Greasy strands, charged loops: fitting a helical binder to a tail terminator

This target poses a mixed chemical problem. Part of its surface is a strand face lined with oily side chains, which calls for a binder that can bury grease. Around that face run loops rich in proline, acids and exposed backbone, which call for charge and hydrogen bonds. A small helical protein has to satisfy both at once. The target is a tail terminator from Bacillota, a member of a family known for capping the tails of phages. Everything below, complexes and binding outcomes alike, is predicted from computer models of the two proteins together; nothing was measured.

Target sequence: MITPVLLVDELRDFIEPIVQNYWLETNMGTSKPPQVITGYLPPKDPTKEDPDFPFVIVRLSDGTDEQDGATITVHIIVGAYSRDSQQGWKDVANVIQRIWTELFKRRTIGNKFRVEYPMKFEIPEDQPYPHWVGIMTTTWTVAHPVLEPALEGIDYE
Starting binder sequence: SEEEEEREELREEFREKFRDNQKEKNARMMKILSSPGSDEESLSSLFSDEPFKEYQQELRNKHPELFRELKDEALEDYR

On the target, Phe55, Ile57, Ile77, Val133 and Ile135 form the oily strand face. One flanking loop carries Tyr40, Leu41 and Lys44; another runs from Pro124 through Glu125, Asp126 and Pro128 to Tyr129. The starting binder lays its first helix across both regions, while later helices add contacts at the edges. Each mutant below is made from the incumbent, the best design so far, and replaces it only if predicted to bind better.

1. This mutant carries M29L, I32V and L43K. Toward the target, it is predicted to be a far weaker binder, so the incumbent stays. Binder Met29 touches the target's Phe53, Pro128, His131 and Val133; Leu29 keeps only Phe53 and Val133. Val32 preserves the backbone hydrogen bond to Arg59. Binder Leu43 sits against His75, Ile77 and Ile135, and Lys43 holds none of them. A likely reason is that a charged side chain suits this oily patch poorly, though the three swaps were tested together.

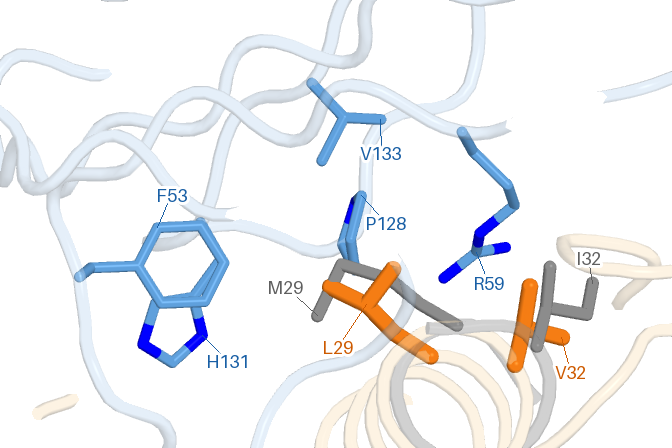
Close-up of M29L and I32V, with the old side chains in gray, the new ones in orange and the target's Phe53, Arg59, Pro128, His131 and Val133 in blue. Here and below, any dashes link polar atoms that lie close in one sampled model; some don't hold up in repeat predictions, and the text doesn't count them.

2. Next come Q22S and M29G, both on the first helix. Judged against the incumbent, the pair confers weaker predicted binding, and neither swap is kept. Gln22's side chain hydrogen-bonds to the target backbone at Gln127 and Tyr129, whereas Ser22 only grazes Pro128. Gly29 has no side chain to replace Met29's contacts. Nearby, Asn26 loses its hydrogen bonds to the backbone of Pro128 and Tyr129. The simplest inference is that both new residues are too small to reach what the old ones held.

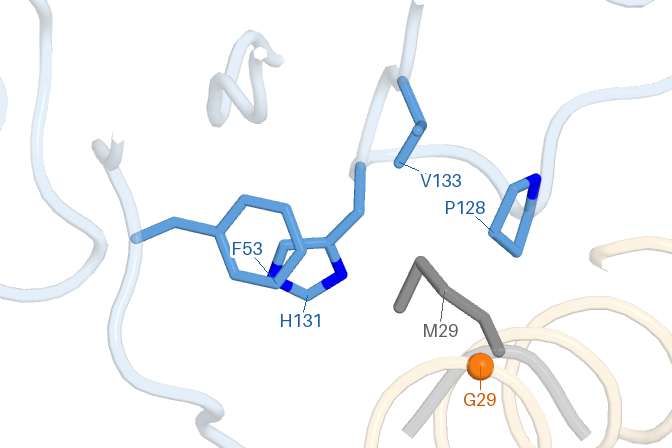
Close-up of M29G, with the target's Phe53, Pro128, His131 and Val133.

3. Here N21S, M30R and F47L go in together. The mutant is a keeper, with better predicted binding, and becomes the incumbent. Position 21 has no lasting target contact before or after. Met30 lies against the target's Leu41 and Asp52; Arg30 moves to Lys44. Phe47 touches Pro124 and Ile135, and Leu47 keeps just Pro124. Elsewhere, binder Lys25 gains a salt bridge with Asp126, and Leu43 shifts from His75 and Ile77 toward Pro124 and Val133. The new salt bridge may help, but no single swap can claim the gain.

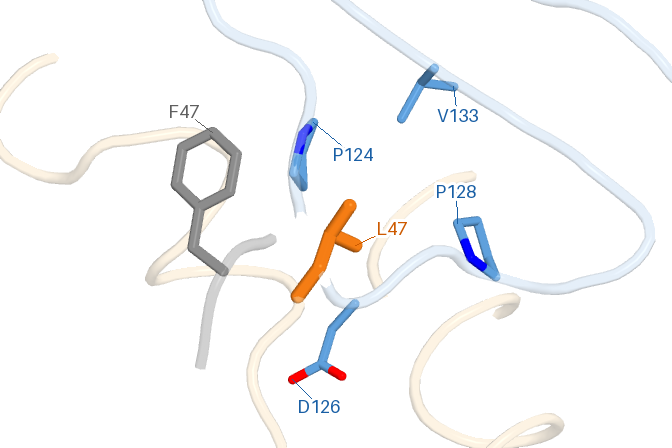
Close-up of F47L, the old binder laid onto the new pose, with the target's Pro124, Asp126, Pro128 and Val133.

4. The swaps are L43Y and K53E. With them, the binder's predicted hold on the target loosens, and the incumbent stands. Leu43 now nestles among Pro124, Val133, Gly134 and Ile135, with a backbone hydrogen bond to Glu122; Tyr43 retains only Ile135. On the third helix, Lys53 forms a salt bridge with the target's Asp126, and Glu53 puts a negative charge beside that same acid. Repulsion there is a plausible cost, alongside the contacts lost at 43.

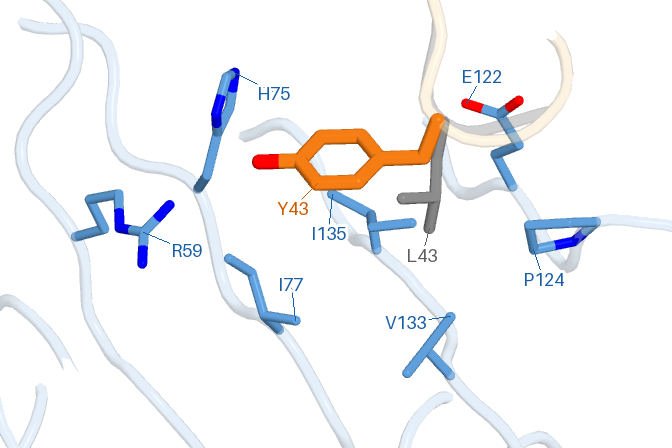
Close-up of L43Y, with the target's Arg59, His75, Ile77, Glu122, Pro124, Val133 and Ile135.

5. N26D, D49G and Y78N are tried at once. Once they are adopted, the binder is predicted to bind far more loosely, so all three are dropped. In the incumbent, Asn26's side chain hydrogen-bonds to the backbone of Pro128 and Tyr129 and to His131, Asp49 sits at the margin near Asp126, and Tyr78 rests against Tyr129 and Pro130. The model of this mutant is too uncertain to say what replaces those contacts. Losing Tyr78's aromatic ring may contribute, but the cause stays open.

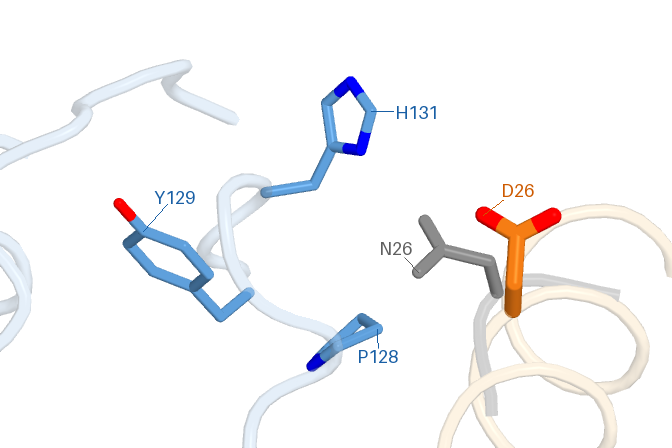
Close-up of N26D, with the target's Pro128, Tyr129 and His131.

6. This mutant combines L43I, S44T and E76R. Toward the target, it is predicted to be neither clearly stronger nor weaker, and the incumbent is retained. Ile43 keeps Pro124 and Val133 and adds Glu122, but gives up Gly134 and Ile135. Thr44 still hydrogen-bonds to Glu122 through its side chain, though not through its backbone. Residue 76 makes the same backbone hydrogen bond to Arg83 either way. Ile43 and Thr44 are close in character to what they replace, which probably explains the small effect.

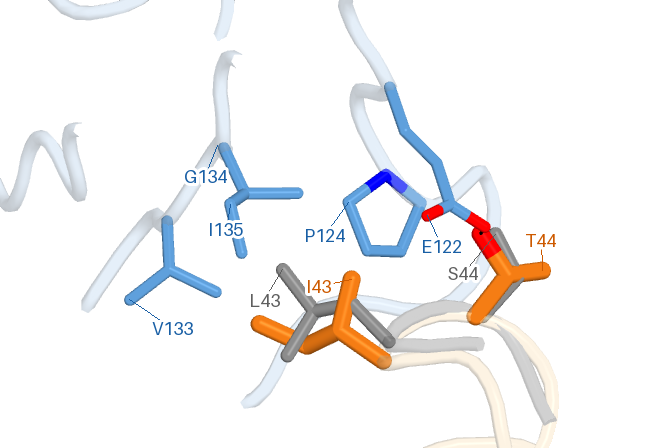
Close-up of L43I and S44T, with the target's Glu122, Pro124, Val133, Gly134 and Ile135.

7. I32F, on the first helix, is paired with K71Y, on the last. Judged against the incumbent, the pair confers improved predicted binding and is carried forward. Ile32 offers the target only a backbone hydrogen bond to Arg59. Phe32 keeps that bond and also brings its side chain against Ile77. Residue 71 has no lasting contact before or after. The larger oily side chain at 32 is the likelier source of the gain, although the swaps were not separated.

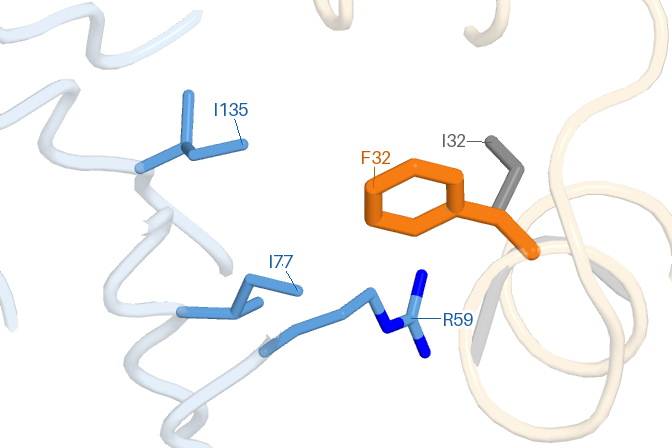
Close-up of I32F, with the target's Arg59, Ile77 and Ile135.

8. F32Y, S35L and D49S form the next set. The mutant is one to drop, as its predicted binding is worse. Tyr32 keeps both the backbone bond to Arg59 and the contact with Ile77. Leu35 grazes Tyr40, much as Ser35 did, and residue 49 remains marginal near Asp126. The visible losses lie elsewhere: Lys25's salt bridge with Asp126, and Asn26's hydrogen bond to the backbone of Tyr129. The contacts do not show which swap is responsible.

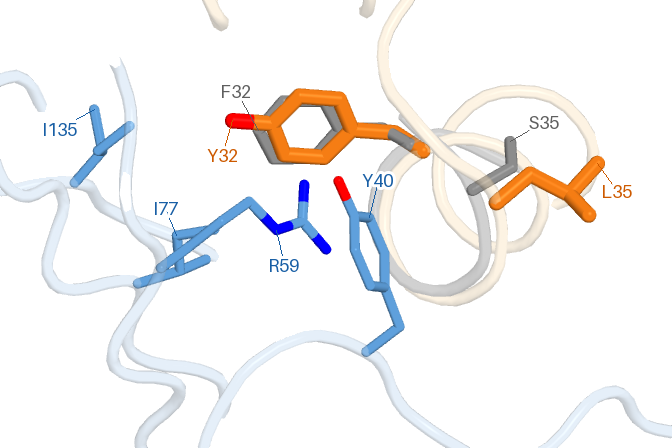
Close-up of F32Y and S35L, with the target's Tyr40, Arg59, Ile77 and Ile135.

9. Two swaps on the last helix follow, E73D and L75A. With them, the binder's predicted hold on the target tightens, and this mutant becomes the incumbent. Residue 73 has no lasting contact in either form. Leu75 touches Ser85 and Tyr129; Ala75 gives up Ser85 but keeps Tyr129 and adds a backbone hydrogen bond to it. Binder Phe18 and Gln22 now rest against Tyr129 too. A smaller residue at 75 may leave them more room around that ring.

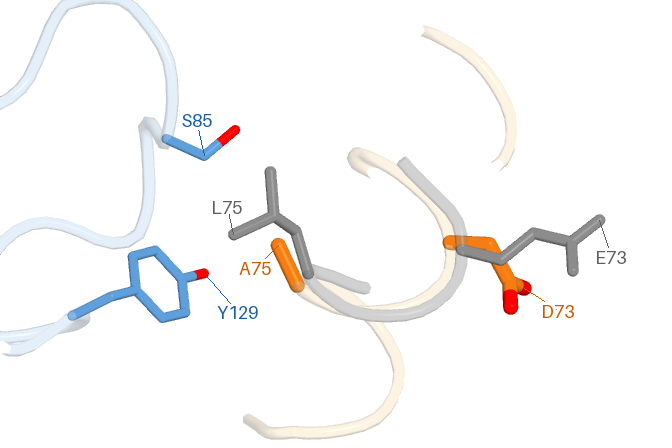
Close-up of L75A and E73D, with the target's Ser85 and Tyr129.

10. F18N and R68S are made together. Once they are adopted, the binder is predicted to bind far more loosely, and the incumbent holds. Phe18 lies against the target's Tyr129, while Asn18 makes no lasting contact. Arg68 rests on Gln86, and Ser68 does not reach it. Gln22 also loses its contact with Tyr129, and Lys25 its hydrogen bond to the backbone of Gln127. Replacing an aromatic side chain with a small polar one beside Tyr129 is a reasonable suspect, but the pair is not separated here.

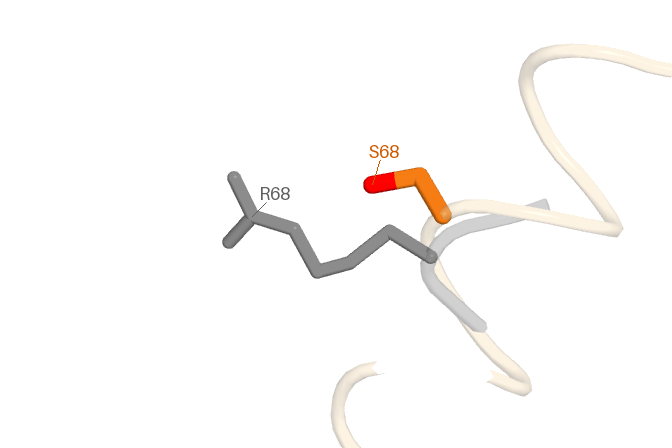
Close-up of R68S, the old binder laid onto the new pose, with no target residue near enough to be drawn.

11. This mutant carries M29Q and R79K. Toward the target, it is predicted to be the weaker binder, so neither swap is kept. Gln29 stays against Pro128 and Val133 and gains a side-chain hydrogen bond to the backbone of His131, but it loses Phe53. Lys79 now sits against Arg83, positive beside positive. Asn26 also loses its hydrogen bonds to the backbone of Pro128 and Tyr129. One inference is that a polar side chain at 29 fits these largely nonpolar neighbors less well than methionine.

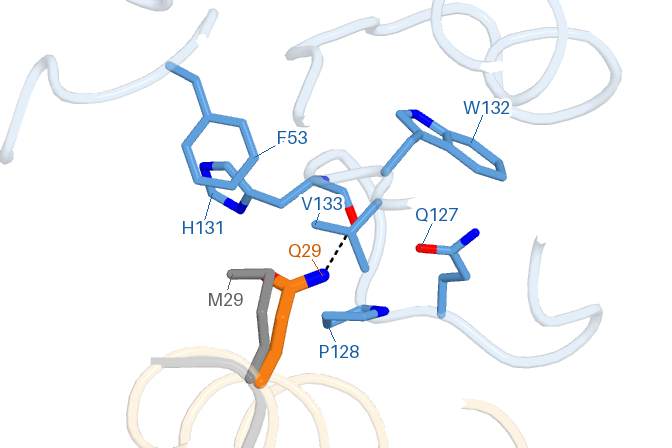
Close-up of M29Q, with the target's Phe53, Gln127, Pro128, His131, Trp132 and Val133.

12. L43D and R68Y come next. Judged against the incumbent, they confer far weaker predicted binding and are set aside. Leu43 fills a pocket of contacts with Pro124, Val133, Gly134 and Ile135; Asp43 merely brushes Ile135. At the edge, Tyr68 has a looser touch on Gln86 than Arg68 had. The probable main cost is a charged side chain placed where the target offers mostly nonpolar surface.

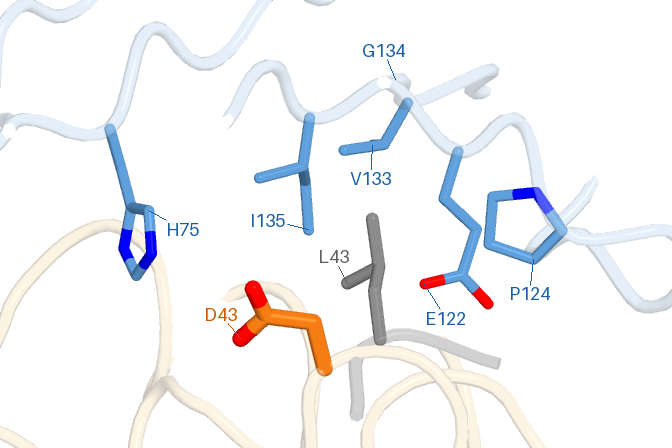
Close-up of L43D, with the target's His75, Glu122, Pro124, Val133, Gly134 and Ile135.

13. L43S, L47V and Y71R are combined. The mutant is another to drop, with far worse predicted binding. Ser43 has only slight contact with Glu122, Pro124 and Ile135. Val47 keeps Pro124 but not Pro128, and Arg71 loses the contact Tyr71 makes with Ser85. Phe18 and Gln22 also come away from Tyr129. All three swaps cost contacts; the loss of oily bulk at 43 and 47 is a likely contributor.

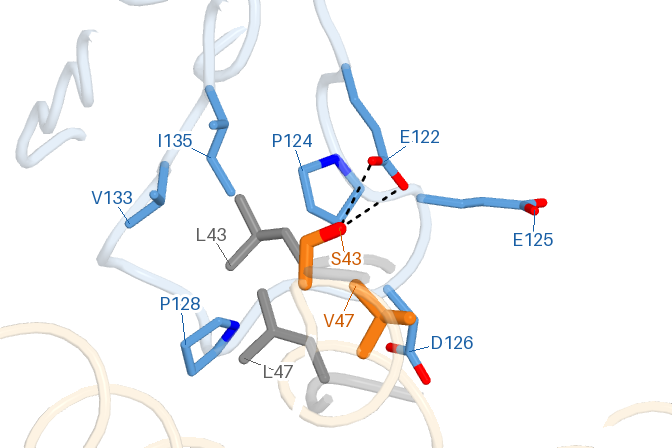
Close-up of L43S and L47V, with the target's Glu122, Pro124, Glu125, Asp126, Pro128, Val133 and Ile135.

14. S44Q and L47F both fall on the second helix. With them, the binder's predicted hold on the target is about unchanged, and the incumbent stays. Gln44 keeps the backbone hydrogen bond to Glu122, and its side chain now bonds to Asp126 and to the backbone of Glu125. Phe47 adds Asp126 and Val133 to Pro124 and Pro128. Against that, Lys25 loses its contacts with Gln127, and Asp49 its backbone hydrogen bond to Asp126. The gains and losses may roughly cancel.

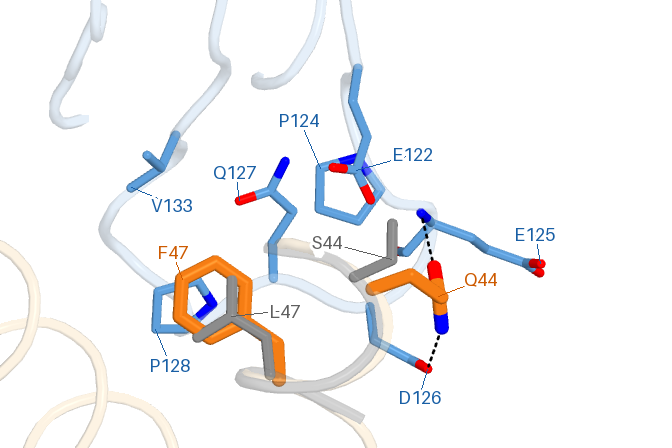
Close-up of L47F and S44Q, with the target's Glu122, Pro124, Glu125, Asp126, Gln127, Pro128 and Val133.

15. Q22F and K25E change two neighbors on the first helix. Once they are adopted, the binder is predicted to bind far more loosely, and the incumbent remains. Phe22 touches Pro128 and Tyr129 but gives up Gln22's hydrogen bond to the backbone of Tyr129. Lys25 has a salt bridge with Asp126 and a hydrogen bond to the backbone of Gln127; Glu25 has neither. Putting a negative charge near Asp126 is probably costly, though Q22F may share the blame.

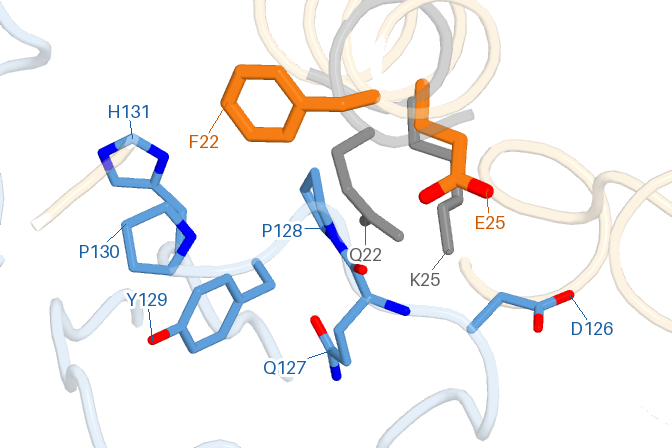
Close-up of Q22F and K25E, with the target's Asp126, Gln127, Pro128, Tyr129, Pro130 and His131.

16. The last mutant carries M29L, R68Q and R79Q. Toward the target, it is predicted to be about equal to the incumbent, which therefore stays. Leu29 keeps Pro128 and Val133 while losing Phe53 and His131. Gln68 only skims Gln86, and residue 79 is marginal near Arg83 in both forms. Leucine is still nonpolar, which may be why so little changes.

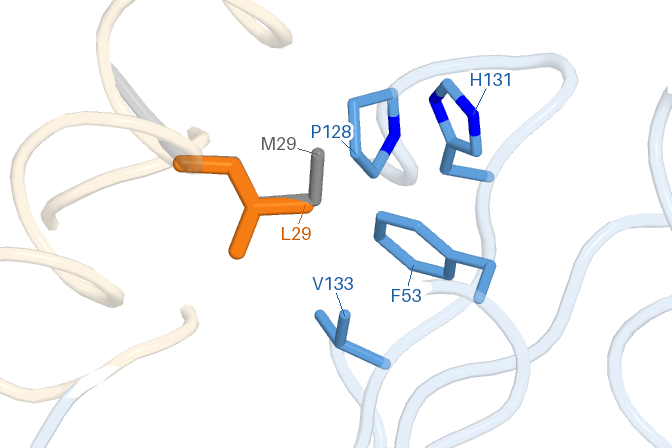
Close-up of M29L, with the target's Phe53, Pro128, His131 and Val133.

The overall best is thus the mutant that added E73D and L75A, on top of N21S, M30R, F47L, I32F and K71Y. It is predicted to bind far better than the starting design.

Final binder sequence: SEEEEEREELREEFREKFRDSQKEKNARMRKFLSSPGSDEESLSSLLSDEPFKEYQQELRNKHPELFRELYDDAAEDYR

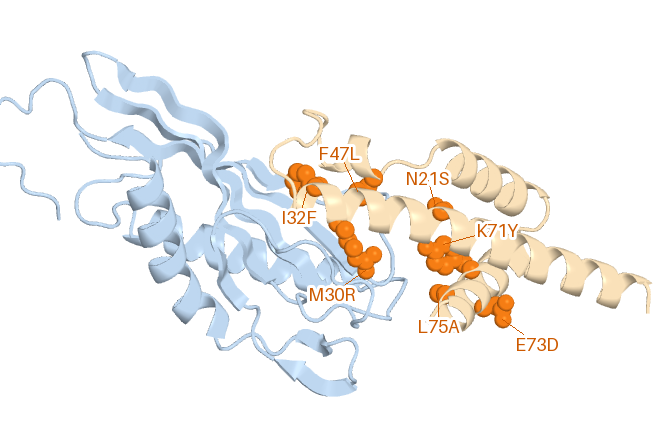
The whole final complex, with the target in pale blue, the binder in pale orange and the side chains that differ from the start as orange spheres.

What does this target want from a binder? The predictions favor an oily, uncharged anchor at 43, facing Pro124, Val133 and Ile135: leucine serves, isoleucine seems tolerated, and every mutant with lysine, aspartate, serine or tyrosine there fared worse. Position 29 also favors a nonpolar side chain with some length, methionine or perhaps leucine, over glycine or glutamine. At 47, leucine and phenylalanine both look acceptable.

Near the acidic loop, the predictions favor positive charge at 25 and 53, facing Asp126, and warn against glutamate at either. Around Tyr129, they favor phenylalanine at 18, glutamine at 22 and a small alanine at 75, with asparagine at 26 bonding to the loop's backbone. Phenylalanine at 32 looks useful against Ile77. Most of these swaps were tested in company, so the lessons at 18, 22, 26, 32 and 75 are leads to be tested one at a time.